Redesigning an antibody Fv against a bacterial GNAT family acetyltransferase

Target, a GNAT family acetyltransferase: MVPLSPFTISTDPARLDVAAVHRYLSEESYWARHIPYDTVARALANSLCFGAYAPDGRLAGFARVVTDRATFAWLCDVFVLPEFRGRGLSKQLVSTVLAHPDLQNLRRHLLATLDAHTLYQQHGYTPLKNTERWLEIAHPNPYPGP

Starting Fv, numbered sequentially along each chain: VH: QVQLQESGPGLVKPSETLSLTCTVSGFSLGFRSVHWVRQAPGKGLEWLGVIDTDEDTLYNTPFTSRLTISVDTSKNQFSLKLSSVTAADTAVYYCAREDSMGFSHWGQGTLVTVSS VL: EIVLTQSPDFQSVTPKEKVTITCRASQSVYKYLHWYQQKPDQSPKLLIKHATELLSGIPSRFSGSGSGTDFTLTINSLEAEDAATYYCQQTYSPILTFGQGTKLEIK

Predicted starting complex, target first:
Amino acid sequence: MVPLSPFTISTDPARLDVAAVHRYLSEESYWARHIPYDTVARALANSLCFGAYAPDGRLAGFARVVTDRATFAWLCDVFVLPEFRGRGLSKQLVSTVLAHPDLQNLRRHLLATLDAHTLYQQHGYTPLKNTERWLEIAHPNPYPGP
Amino acid sequence: QVQLQESGPGLVKPSETLSLTCTVSGFSLGFRSVHWVRQAPGKGLEWLGVIDTDEDTLYNTPFTSRLTISVDTSKNQFSLKLSSVTAADTAVYYCAREDSMGFSHWGQGTLVTVSS
Amino acid sequence: EIVLTQSPDFQSVTPKEKVTITCRASQSVYKYLHWYQQKPDQSPKLLIKHATELLSGIPSRFSGSGSGTDFTLTINSLEAEDAATYYCQQTYSPILTFGQGTKLEIK
């Protein structure tokens, strides 16, 4: 029998520990350092959020999908809290996102990463083939520090 | 400034396990993964695998049965173990960091010789 | 697995000449092909990322071109310090691969 993961992954917003997500993004992440609480709360309320929970109910990991659940999904804010690293939880989170019923048959799943390209490619993501079709308005350093 | 440094014994006997450590500094935020690459004397570069600080791994196909890459995030140390070594495993071993796919930072490399 | 085949394996070159090294992929890697220089007893050094993007601090005599399966590294006016082995690398596939290398020596 294949061992079962000790983590439970849920999209129930009522279960989500928003303060724990904010603390990690603001204090530990390289991409969202100093993000305000109200910004995190608003983002989470308007996204499909995946919380991973340890058996005692604590948040162990997180992933967020910006999506219309019909055509497009942007995977972002994937993290595993330090205490729970080394147990395959990030693979389980990404697999659960890609298997979610509302995220099937989309035109595009998208993400950006600094240095985990190969690891996401194991899940079927590929590099962009036609980068010239993508345009952005970027605001570097949007969250001023103390 | 990103720095990587390999360390470990330079001599390993056949059939034993090669063990190396890569110590990484200059990554206070944003550090996610380390690649391992080797180069046999006079030969080309061979990618071995990758690990992130969440211990997700991917190994090059010939090494899936012998290679283990691990991380100790408290020490910013990545480890490589290659079991059942032969003379064919004699090489300089590098750790490297990617930046948007290109390997922009490399350790100095450490030579491991497999000899009786 | 995506195989990268470089040409030539070895070339003896004269300073100030133009040198061209090719890399052919067994299937399309789009622009996800990178070039490295390795001098004796040194670690590889990234020169060009994504086929054509010259890294900061790399001399402008180096350039890259190509997409898909056929790629070229060009050194427009060779200098003695360019004697080295050059490797292409693809990162389109999750299993990363390098070409076998092209060694340049000065006549």

Every structure and binding outcome here comes from computational prediction, not from measurement.

1. If VH E98D, VH S100D and VL I95L go into the starting Fv, the target is predicted to find it an essentially unchanged partner. VH Glu98 hydrogen-bonds to target His117, and VH Ser100 pairs backbones with target Leu114, whereas the aspartates only graze these residues. VL position 95 makes no lasting contact either way. New packing elsewhere, including VH Arg32 against target Leu114, may compensate. The starting design stays.

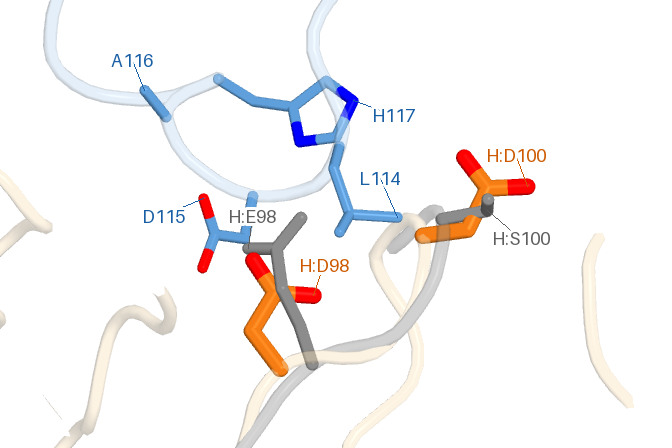
VH E98D and S100D beside target Leu114 to His117, with old side chains gray, new ones orange and target residues blue. In every panel, a dashed line is a polar contact in that particular model; a bond that most other predictions lack is treated as absent in the text.

2. Predicted binding by the VH L29R, VL P94A variant resembles that of the starting design, so neither replacement is kept. VH Leu29 rests against target Tyr30. Arginine adds hydrogen bonds to the backbone of target Glu27, Glu28 and Ser29, but its charge lies near target Arg33, which may offset the gain. VL Ala94 touches target Gln121, as proline does.

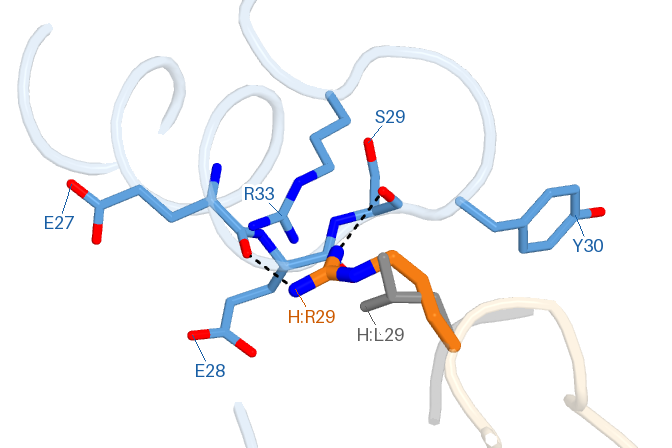
VH L29R with target Glu27, Glu28, Ser29, Tyr30 and Arg33.

3. The VH L29R, E98Y, D99L variant is predicted to be a stronger binder than the starting design. VH Arg29 now forms a salt bridge with target Glu28, though still near target Arg33. VH Tyr98 packs against target His117 in place of glutamate's hydrogen bond, and VH Leu99 settles against target Leu114, which aspartate hardly reaches. Better nonpolar coverage by CDR-H3 plausibly helps, but no single replacement can take the credit. All three carry forward.

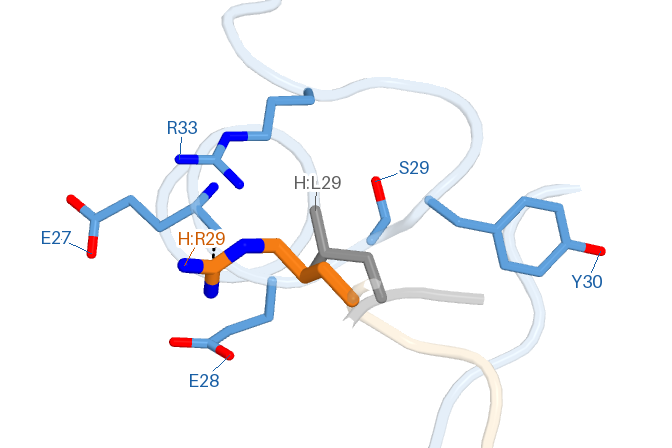
VH L29R shown among target Glu27 to Tyr30 and Arg33.

4. With VH D52Y, Y98E and S100D added, the target is expected to find the Fv a looser partner. In CDR-H2, VH Asp52 touches only target Leu119, while tyrosine also reaches Ala116 and Thr118 and adds hydrogen bonds. VH Glu98 returns to hydrogen bonding with target His117, and VH Asp100 retains the backbone bond to target Leu114. Losing the ring at 98 or adding negative charge to CDR-H3 may outweigh the new contacts. The set is dropped.

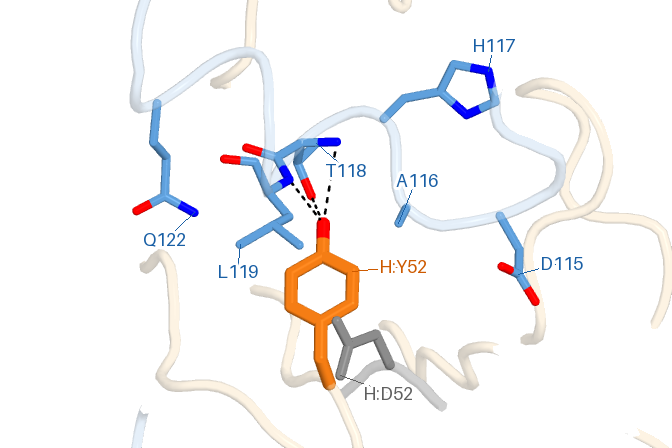
VH D52Y with target Asp115 to Leu119 and Gln122.

5. Modelled binding by the VH L58V variant roughly matches that of the best design so far. This CDR-H2 leucine lies against target Thr118 and Gln122, and valine against Leu119 and Gln122. It looks like an even exchange of small contacts, and leucine stays.

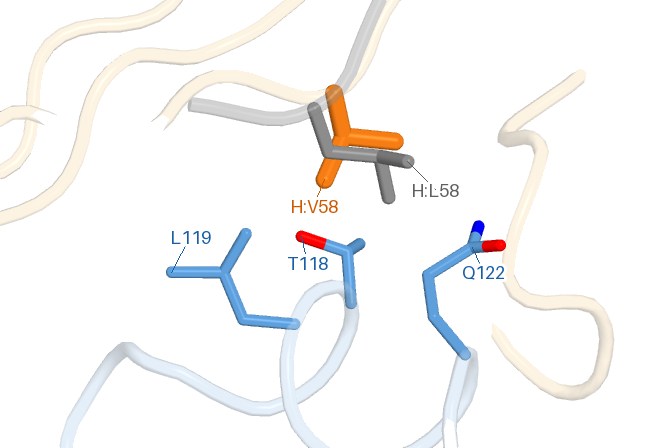
VH L58V with target Thr118, Leu119 and Gln122.

6. The VH L58Y, M101L variant is computed to bind about as well as the best design so far and is not kept. VH Tyr58 extends leucine's reach to target Lys91 and Leu119, while VH Leu101 covers target His117 and Pro127 as methionine does. Losses elsewhere, including the salt bridge from VH Asp54 to target Arg85, may cancel the extra packing.

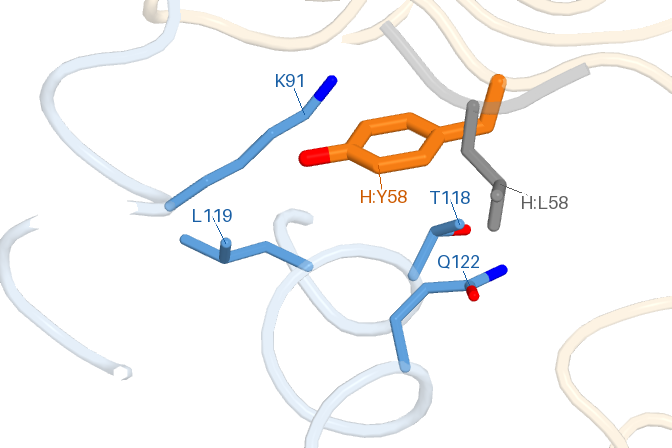
VH L58Y with target Lys91, Thr118, Leu119 and Gln122.

7. If VL P94A is introduced alone, the target is predicted to find the Fv much the same partner. Alanine preserves this CDR-L3 position's contact with target Gln121 and adds Gln122. As in round 2, the proline ring seems dispensable, but with nothing gained it stays.

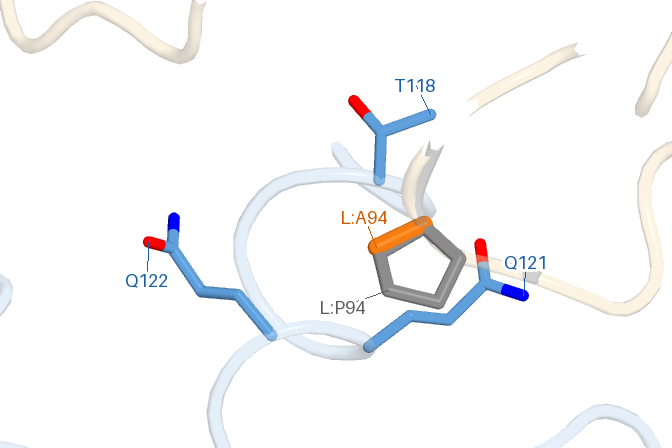
VL P94A with target Thr118, Gln121 and Gln122.

8. Predicted binding by the VH T53S, VH D54R, VL Y32L variant falls far behind that of the best design so far. VH position 53 only skims target Arg85 either way. VH Arg54 reaches target Val78 and Tyr120 but gives up aspartate's salt bridge to Arg85 and its hydrogen bond to the Val80 backbone. In CDR-L1, VL Leu32 still touches target Pro127 but loses tyrosine's packing and hydrogen bond with target Leu128. Either the charge reversal or the missing tyrosine could be responsible, and nothing is kept.

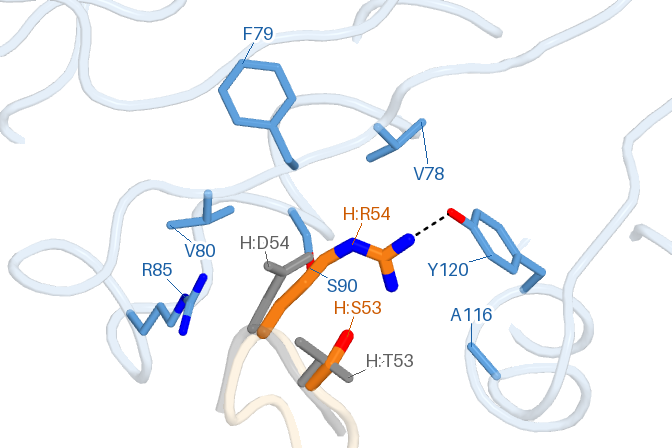
VH D54R and T53S with target Val78, Val80, Arg85, Ser90 and Tyr120.

9. The VH D52I, VL Y30N, VL Y32T variant is modelled as a much weaker binder than the best design so far and is discarded. VH Ile52 and VL Asn30 keep their predecessors' contacts with target Leu119 and Lys129, respectively. VL Thr32 holds target Pro127 but loses Leu128, and packing on target Thr118 also thins. Both large drops so far remove VL Tyr32, suggesting that its ring and far-reaching hydroxyl matter, although neither round isolates it.

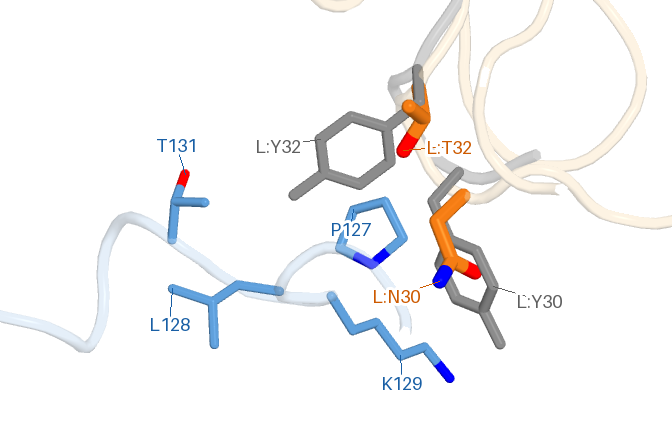
VL Y32T and Y30N with target Pro127, Leu128, Lys129 and Thr131.

10. Given VL Y30R, the Fv is expected to be a looser partner for the target, so tyrosine stays. Both side chains lie against target Lys129, and the contacts alone don't explain the drop. A reasonable guess is that arginine repels the lysine, whereas an aromatic ring sits comfortably beside it.

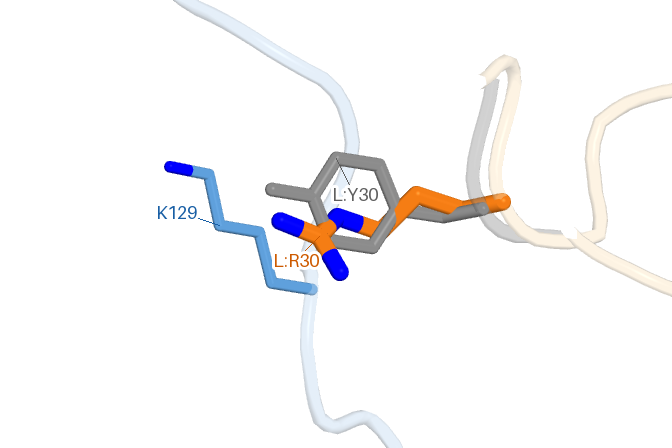
VL Y30R beside target Lys129.

11. Computed binding by the VH D54I variant trails that of the best design so far. Isoleucine still packs against target Val80 and Ser90, but the salt bridge to Arg85 and the hydrogen bonds to the Val80 and Gly86 backbones disappear. This site apparently needs polar interactions as well as filling, so aspartate stays.

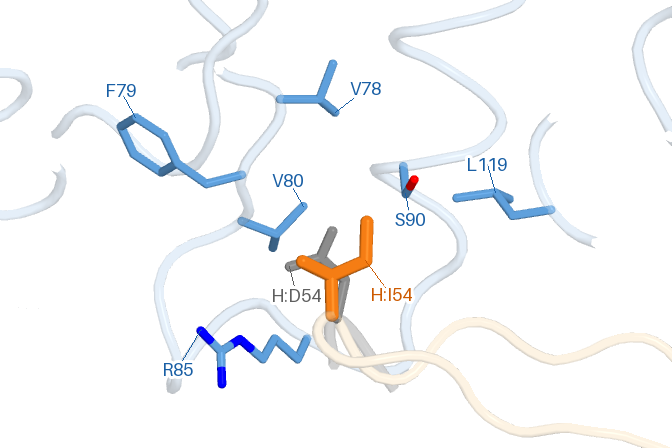
VH D54I with target Val80, Arg85 and Ser90.

12. The VH D52Y, T53S variant is predicted to bind more strongly than the best design so far, and both replacements carry forward. Where aspartate only touches target Leu119, VH Tyr52 also covers Ala116 and hydrogen-bonds to Thr118, Gln122 and the Leu119 backbone. VH Ser53, like threonine, hardly meets target Arg85. Tyrosine is thus the likelier contributor, which would put round 4's loss down to CDR-H3. The gain comes even though VH Asp54 loses its salt bridge and VH Leu58 slips off target Thr118.

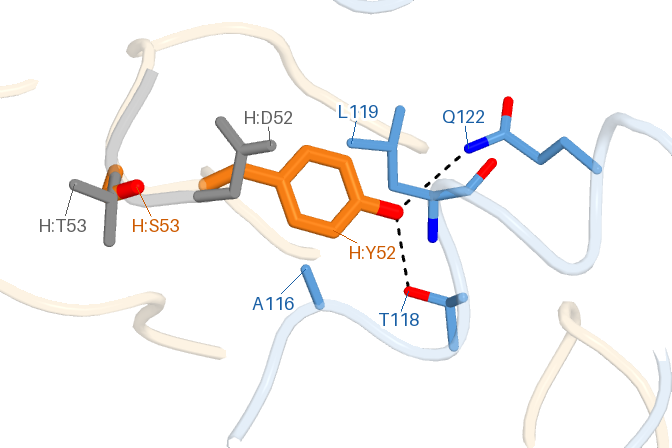
VH D52Y and T53S with target Ala116, Thr118, Leu119 and Gln122.

13. If VH L58F is added, the target is predicted to find the Fv a tighter partner, and the replacement is kept. Leucine now reaches only target Gln122, while phenylalanine also recovers Thr118. Elsewhere, VH Arg97 gains a salt bridge to target Asp115, so some of the benefit may be indirect. Tyrosine brings no gain here in round 6, so its hydroxyl or the different surrounding residues may matter.

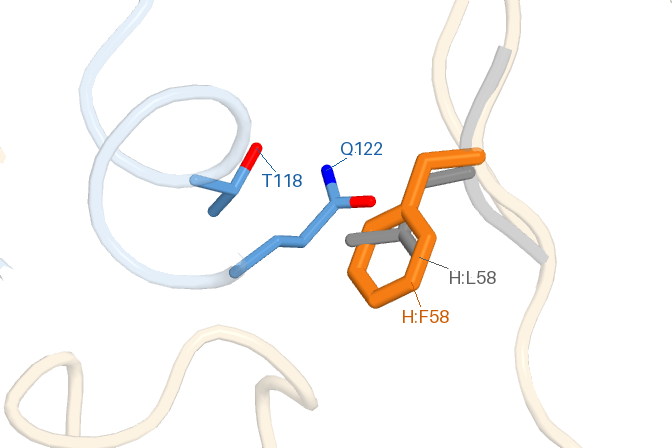
VH L58F with target Thr118 and Gln122.

14. Predicted binding by the VH L99D, S100L variant is close to that of the best design so far, which stays. VH Asp99 largely lets go of target Leu114, but VH Leu100 takes over the packing and keeps the backbone hydrogen bond. A leucine at either position may be enough. The VH Arg97 salt bridge disappears, while VL Lys31 gains a hydrogen bond to target Thr131.

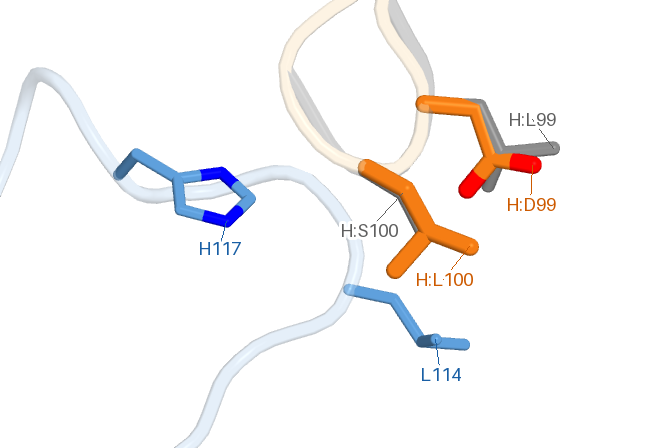
VH S100L and L99D with target Leu114 and His117.

The best design overall comes from round 13 and carries VH L29R, D52Y, T53S, L58F, E98Y and D99L, with VL unchanged. It is predicted to bind far better than the starting Fv, and its interface is modelled with confidence.

Final sequence: VH: QVQLQESGPGLVKPSETLSLTCTVSGFSRGFRSVHWVRQAPGKGLEWLGVIYSDEDTFYNTPFTSRLTISVDTSKNQFSLKLSSVTAADTAVYYCARYLSMGFSHWGQGTLVTVSS VL: EIVLTQSPDFQSVTPKEKVTITCRASQSVYKYLHWYQQKPDQSPKLLIKHATELLSGIPSRFSGSGSGTDFTLTINSLEAEDAATYYCQQTYSPILTFGQGTKLEIK

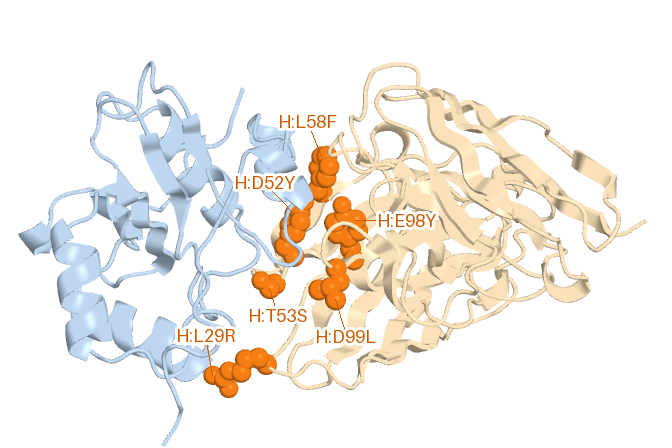
The final complex, with the target pale blue, the Fv pale orange and side chains that differ from the start as orange spheres.

The predictions favor aromatic and nonpolar side chains along target Leu114 to Gln122: a hydrogen-bonding tyrosine at VH 52, phenylalanine at VH 58, tyrosine at VH 98, and leucine at VH 99 or 100. Of these, only the phenylalanine is tested alone. Arginine at VH 29 pairs with target Glu28, though its own benefit is unproven.

They also favor keeping a small, polar aspartate at VH 54 near target Val80, Gly86 and Ser90, and tyrosines at VL 30 and 32 against target Pro127 to Lys129. Avoid a purely hydrophobic residue at VH 54 and a positive charge facing target Lys129, and probably also arginine at VH 54, a smaller residue at VL 32, and acidic residues at both VH 98 and 100.